Target, a HicA family toxin from a type II toxin-antitoxin system: MSTSEFIEEVKKLGYKVRWSHKNVSKRKTKIQLFPSGKKQPIAWVFTNEMNSMRSLGVDNDLFELLVTYSLTPINQRGVT

Starting nanobody, numbered sequentially along its chain: QVQLQESGGGLVQAGGSLRLTCALSERDFSINILGWFRQPPGKEREFVASLSLRRGSTHYTDSVKGRFTISRDNAENTLYLQMNSLKTEDTAVYYCAAIVRERGEIEGPYFYWGQGTQVTVSS

Structure prediction before any mutation:
């Protein structure tokens, strides 16, 4: 599952996404997921790390997307 | 606590096939993803394939696409990995894993691991 596919699938579930990329340091690039109309994220993933995700009581459909993306080899997630 | 038991490993010639089986000790409705991982000699454990139980989708690492197939039976307590066109590079200990959805805050996917089964592909 590429990063663009992941973002598309979570948007289909009704979540908003915010992400950042820091090129200056070896900091993790993060994608945060927000329920519609909420200012607090319910989940996030790191695009440059394996098995790296966090969630706050997400449903099964979102959980499966988070895990599937986090298991995807980094070189298979695509660029940008 | 779910327990996983792999079987079906062995010695096979390059170009051959093997089918790995993973028996789960119980039905656990909190399991969302089943997967296969492998550890080649002198390397770290790496992702091979996954099956999303609710969405029904499968995902593979690039090196096994078109050769390996992950599936489960209708009883949903058994996971399979059909490995075709085996290469010497496929030599590894193969592990099945279950990933469960737990309530509350979760950091990282939580794995239940099997003990592993050796697959050796000779030229």
């Amino acid at each position: 599952m590429s990063t663009s596919e992941f973002i598309e699938e979570v948007k289909k579930l009704g979540y908003k996404v915010r992400w950042s990329h820091k090129n200056v340091s070896k900091r993790k690039t993060k994608i945060q997921l927000f329920p519609s109309g909420k200012k607090q994220p319910i989940a996030w993933v790191f695009t440059n790390e394996m098995n790296s995700m966090r969630s706050l009581g997400v449903d099964n459909d979102l959980f499966e997307l988070l895990v599937t993306y986090s298991l995807t080899p980094i070189n298979q997630r695509g660029v940008t | 606590q779910v327990q996983l038991q792999e079987s079906g490993g062995g010695l096979v010639q390059a170009g051959g096939s093997l089918r790995l089986t993973c028996a789960l000790s119980e039905r656990d409705f909190s399991i969302n993803i089943l997967g296969w991982f492998r550890q080649p000699p002198g390397k770290e454990r790496e992702f091979v394939a996954s099956l999303s139980l609710r969405r029904g989708s499968t995902h593979y690492t690039d090196s096994v696409k078109g050769r390996f197939t992950i599936s489960r039976d209708n009883a949903e307590n058994t996971l399979y990995l059909q490995m075709n066109s085996l290469k010497t590079e496929d030599t590894a200990v193969y592990y099945c894993a279950a990933i469960v959805r737990e309530r509350g805050e979760i950091e990282g996917p939580y794995f239940y691991w099997g003990q592993g089964t050796q697959v050796t592909v000779s030229s």

The site centered on the target's helical stretch from N60 to L71, where acidic D61 and E64 lie among hydrophobic F63, V67 and L71, and extended into the loop from N51 to D59. All structures and outcomes here come from a prediction model rather than measurement, and real binding may differ. Each design mutated the template, the best nanobody so far, and was compared with it.

## Design 1: I99L

In CDR3, I99 rested against target F63 and V67. With leucine there, predicted affinity fell. No reliable pose emerged, hinting that side-chain shape mattered as well as hydrophobicity.

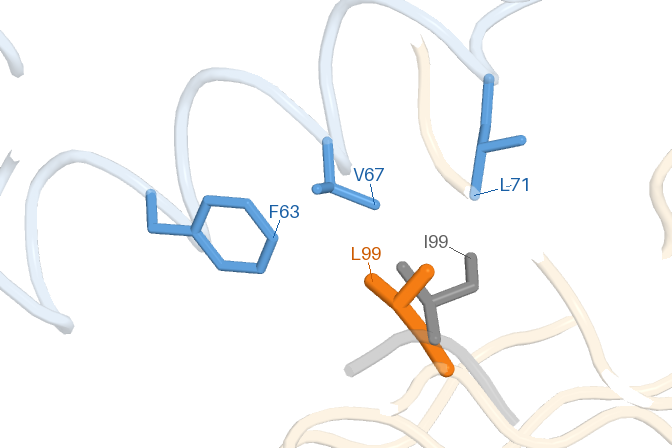
I99L near target F63, V67 and L71, with the old side chain gray, the new one orange and target residues blue. The close-ups each come from a single predicted structure, whose polar contacts are dashed; only those that persist from model to model count as bonds in the text.

## Design 2: F111L

F111 in CDR3 lay against target L71. Its replacement was predicted to weaken binding. Leucine kept no consistent target contact, probably because it lacked the ring's reach.

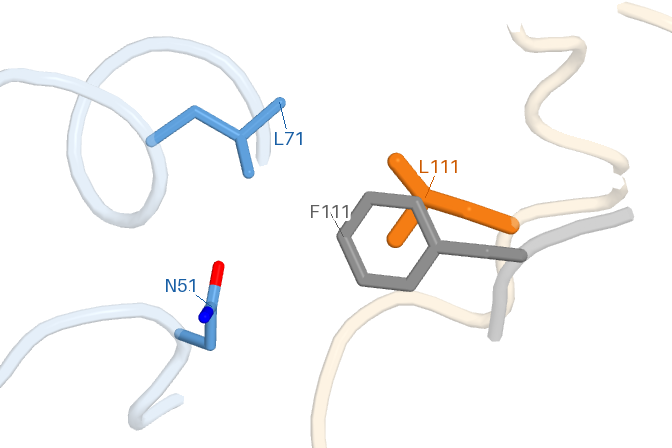
F111L with target N51 and L71.

## Design 3: R54L

The nanobody's R54, in CDR2, touched target N60 and hydrogen-bonded to E64 through its backbone. The mutation was predicted to be deleterious. Leucine retained only the N60 contact, and neighboring R55 also lost its backbone bond to E64. An aliphatic side chain may suit this polar patch poorly.

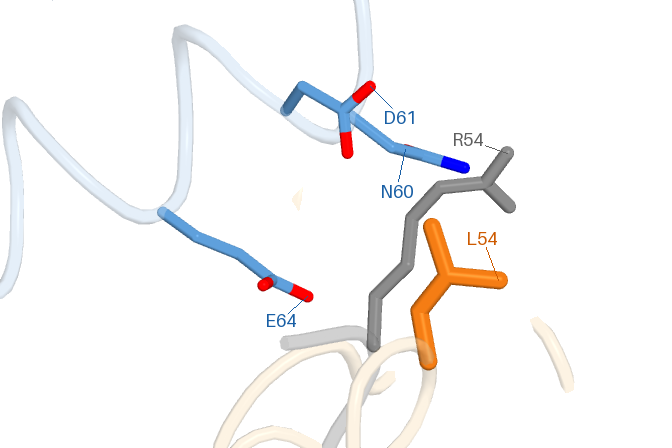
R54L beside target N60, D61 and E64.

## Design 4: I106M

I106 in CDR3 formed a backbone-to-backbone hydrogen bond with target S55. Methionine left predicted affinity about the same. It preserved that bond, which needs no particular side chain, and reached target F63 without evident benefit.

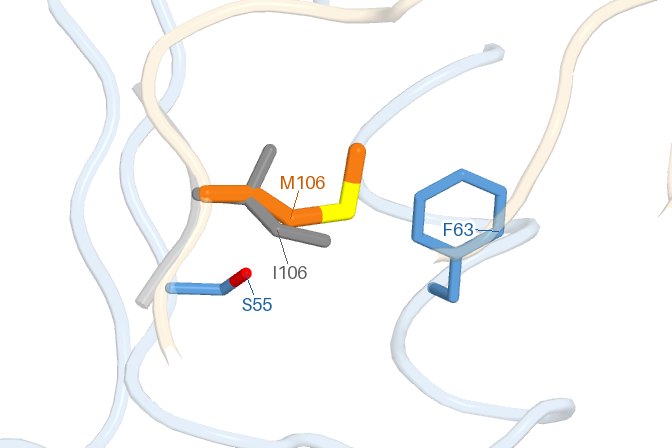
I106M with target S55 and F63.

## Design 5: V100G

V100 in CDR3 only grazed target F63. Predicted affinity rose with glycine, and this design became the template. Glycine itself hardly met the target, but nanobody R101 gained a hydrogen bond to the target's D59 backbone and I106 reached W44, while CDR2 exchanged several polar contacts. Removing the branched side chain perhaps let CDR3 settle differently.

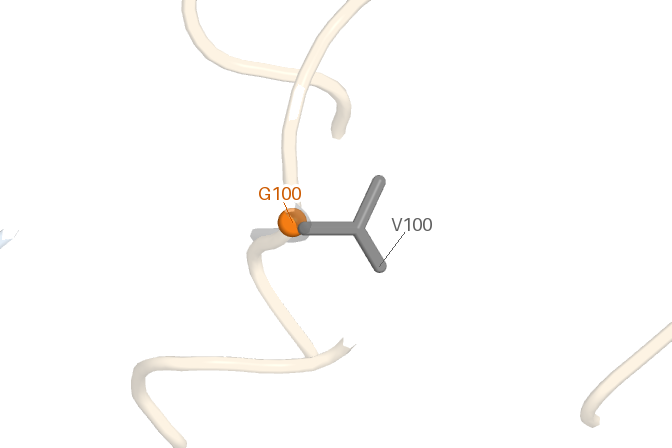
V100G, with no target residue close enough to draw.

## Design 6: I99F

In the new template, I99 contacted target V67. Phenylalanine was predicted to weaken binding sharply. The ring touched both V67 and L71, but nanobody F111 lost its own contact with L71, suggesting that the added bulk crowded out a useful neighbor.

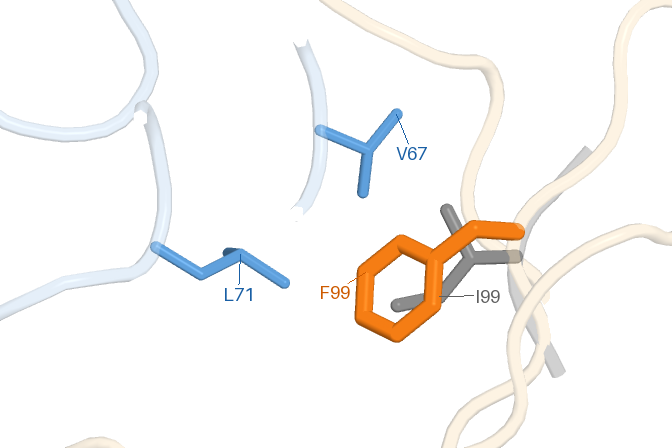
I99F against target V67 and L71.

## Design 7: G108S

G108 in CDR3 brushed target M53, R54 and F63. Serine was predicted to be beneficial and was carried forward. It leaned on the target's R54, and nanobody L53 and R54 gained backbone hydrogen bonds to E64. Serine may have steadied the loop, since it permits fewer conformations than glycine.

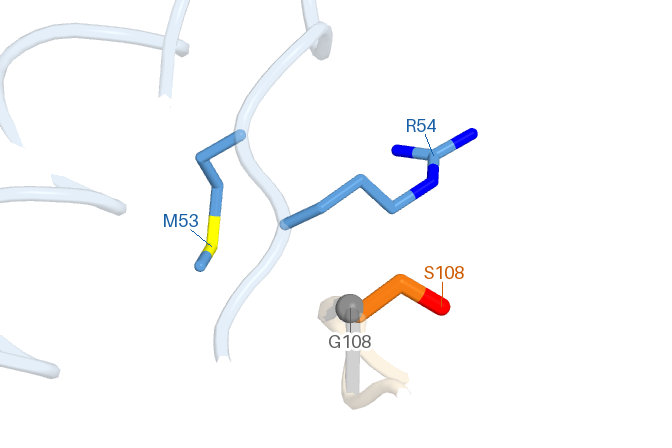
G108S near target M53 and R54.

## Design 8: R101D

R101 in CDR3 hydrogen-bonded to target N60 and the backbone of V58 and D59, and lay against V58 and F63. Predicted affinity dropped steeply with aspartate. The model found no dependable pose, plausibly because a short, negative side chain cannot donate those bonds and would face an acidic surface.

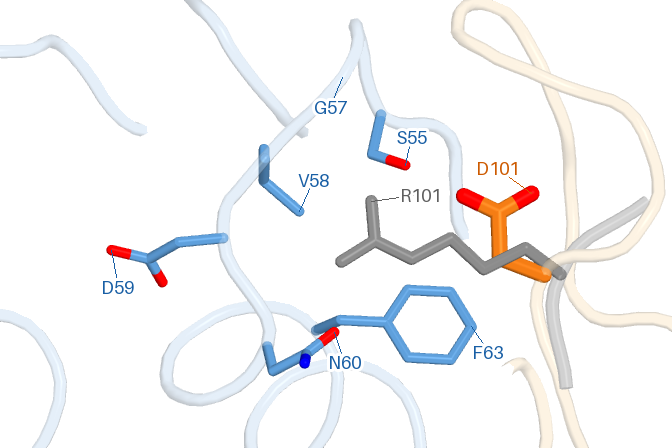
R101D with target S55, G57, V58, D59, N60 and F63.

## Design 9: I99L

I99, still resting on target V67, was again changed to leucine, now in the V100G/G108S template. The mutation was predicted to be strongly deleterious. Leucine kept the V67 contact, but nanobody N32 lost F63 and L53 lost its backbone bond to E64. The different branching may have disturbed the neighboring loops.

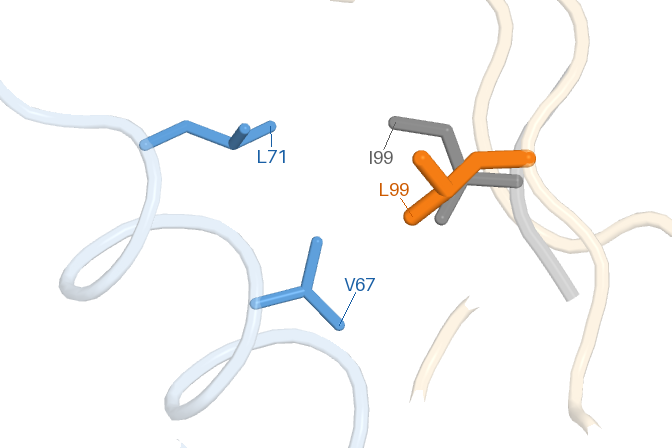
I99L beside target V67 and L71.

## Design 10: I99D

Aspartate next replaced the isoleucine that touched target V67. Predicted affinity fell heavily. No convincing pose remained, consistent with the cost of burying a charge against a hydrophobic patch.

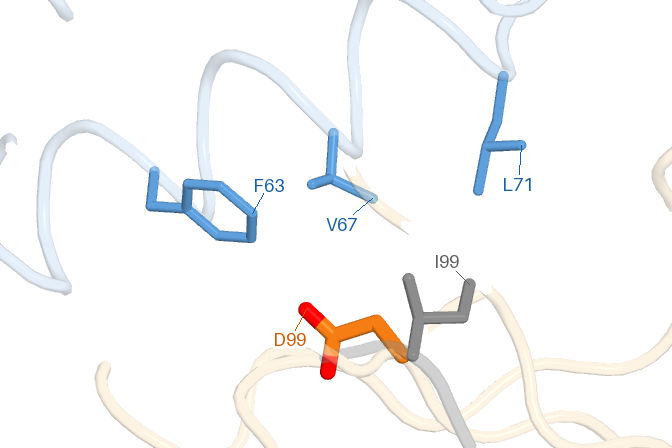
I99D near target F63, V67 and L71.

## Design 11: R54Y

The nanobody's R54 now lay along target N60 and D61, with a salt bridge to D61 and a backbone hydrogen bond to E64. Tyrosine was predicted to strengthen binding and joined the template. It kept the packing and the backbone bond, while nanobody R55 took over the salt bridge and N32 gained a hydrogen bond to E64. The ring apparently covered this patch well, with a neighbor supplying the charge.

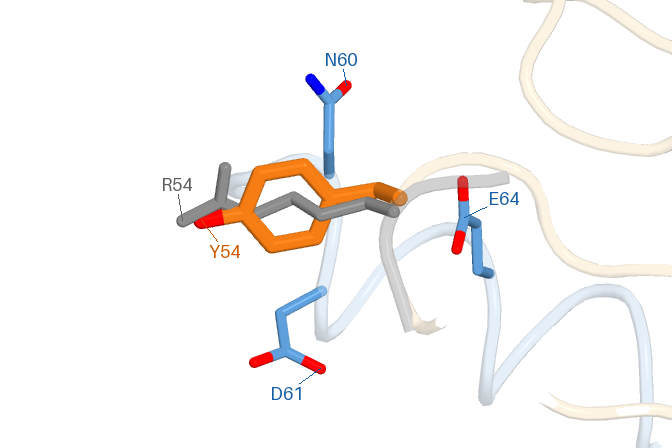
R54Y against target N60, D61 and E64.

## Design 12: S52K

S52 in CDR2 sat against target E64. Lysine caused a large fall in predicted affinity. It touched E64 and T68 without forming a salt bridge, and nanobody N32 and R55 lost contacts with E64. The space was probably too tight for a long side chain, despite its complementary charge.

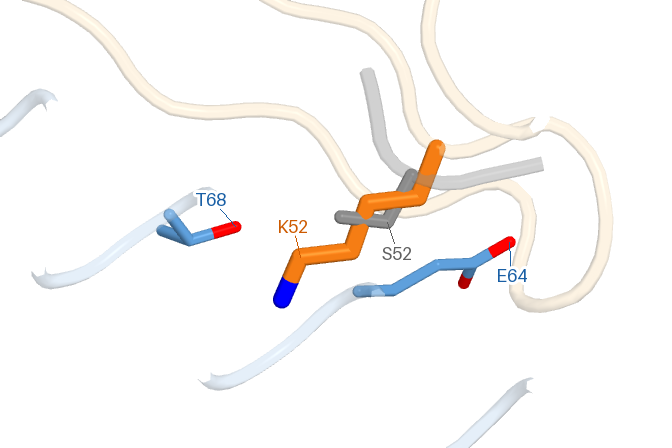
S52K with target E64 and T68.

## Design 13: G100S

G100 in CDR3 made only glancing contact with target F63. Serine was predicted to be neutral, and glycine stayed. Serine scarcely touched F63 either, suggesting that the earlier gain came from shedding valine's bulk rather than from anything unique to glycine.

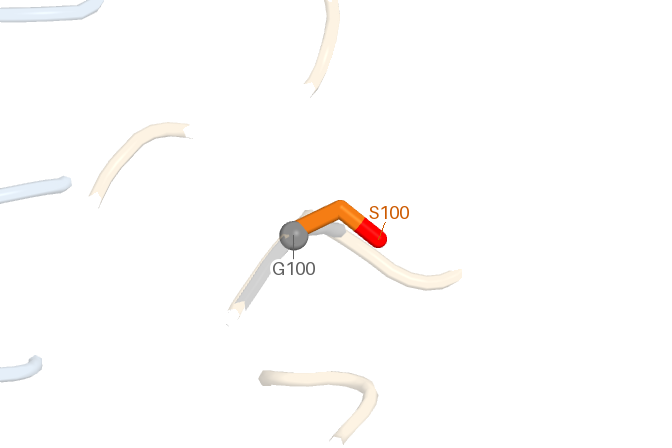
G100S, with no target residue near enough to show.

## Design 14: I33N

I33 in CDR1 nestled against target E64 and V67. Asparagine was predicted to weaken binding greatly. It only skimmed those residues and T68, and nanobody N32, Y54 and R55 each lost a contact. Isoleucine's hydrophobic packing likely supported the surrounding polar network.

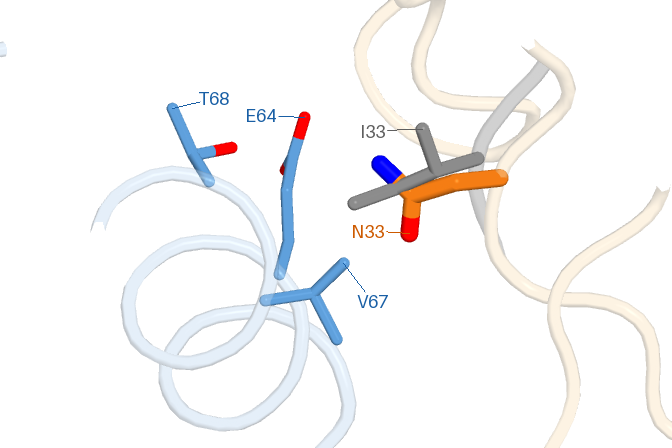
I33N near target E64, V67 and T68.

## Design 15: Y54W

Y54 in CDR2 covered target N60 and D61 and made a backbone hydrogen bond to E64. With tryptophan, predicted affinity fell sharply. It gained a hydrogen bond to D61, but the backbone bond disappeared, as did nanobody N32's contacts with E64. The larger ring may have displaced the loops around E64.

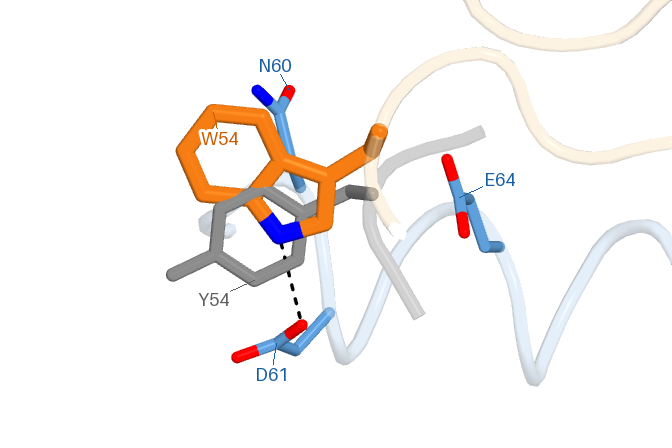
Y54W beside target N60, D61 and E64.

## Design 16: S50N

S50 in CDR2 had no persistent contact with the target. Predicted affinity was essentially unchanged by asparagine, which was not kept. It added a hydrogen bond to target T68, perhaps worth no more than the bonds to water it replaced.

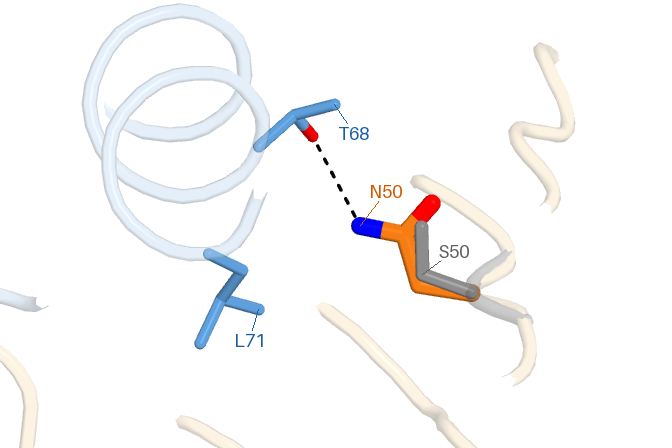
S50N with target T68 and L71.

## Design 17: P109F

P109 in CDR3 pressed on target M53 and V67. Phenylalanine was predicted to be neutral, so proline remained. The ring additionally reached target N51, S70 and L71, but nanobody I99 lost V67 and E107 lost hydrogen bonds to target S55 and G57. Gains and losses seem to have canceled.

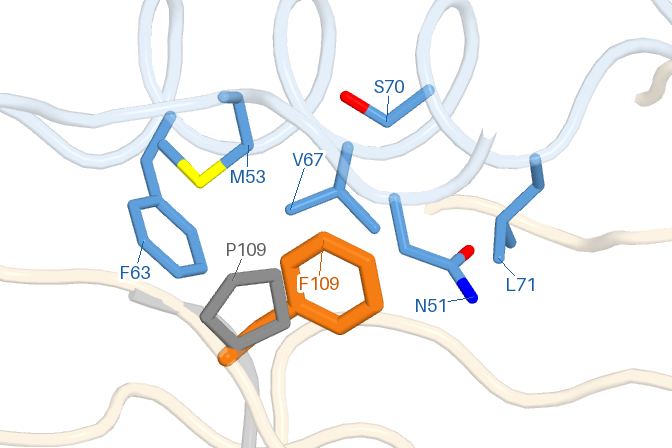
P109F among target N51, M53, F63, V67, S70 and L71.

## Design 18: L53A

L53 in CDR2 lay at the fringe of target E64. Alanine made no appreciable difference to predicted affinity and was not adopted. Its contact was equally marginal, so this side chain probably contributed little.

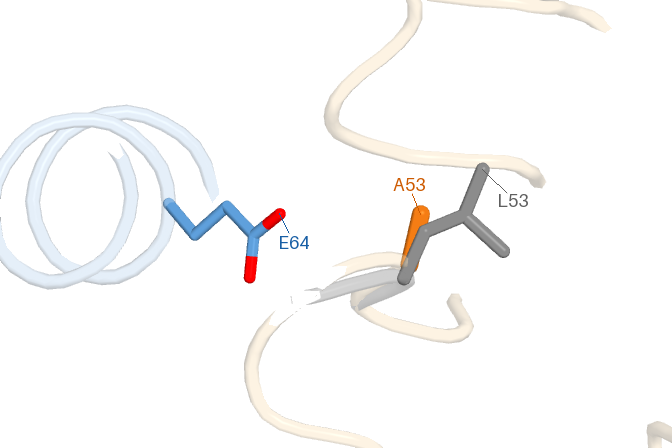
L53A near target E64.

## The resulting nanobody

The best was design 11, carrying R54Y/V100G/G108S. Its predicted affinity was far above that of the starting nanobody, and its interface was modeled with confidence.

Final sequence: QVQLQESGGGLVQAGGSLRLTCALSERDFSINILGWFRQPPGKEREFVASLSLYRGSTHYTDSVKGRFTISRDNAENTLYLQMNSLKTEDTAVYYCAAIGRERGEIESPYFYWGQGTQVTVSS

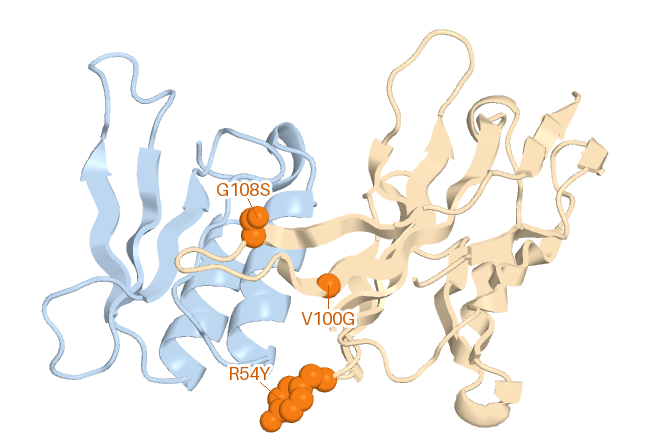
The final complex, with the target pale blue, the nanobody pale orange and the side chains that differ from the start as orange spheres.

## What the predictions favor

Against target V67 and L71, the predictions favor closely fitted hydrophobic side chains: isoleucine at nanobody positions 33 and 99 and phenylalanine at 111. Position 99 was especially demanding, tolerating none of leucine, phenylalanine or aspartate.

Around the acidic stretch from target D59 to E64, they favor a long hydrogen-bond donor, arginine, at nanobody position 101, a small residue at 52, and tyrosine at 54 over arginine, leucine or tryptophan. Nanobody N32 and R55, never mutated, supplied further polar contacts there. Within CDR3, the preferences are glycine or serine at 100 and serine over glycine at 108.

The changes to avoid are negative charge at nanobody positions 99 and 101, a polar residue at 33, and bulk that crowds target E64 or V67. Extra contacts from positions 50, 106 and 109 brought no predicted gain, so a new contact is best weighed against whatever it displaces.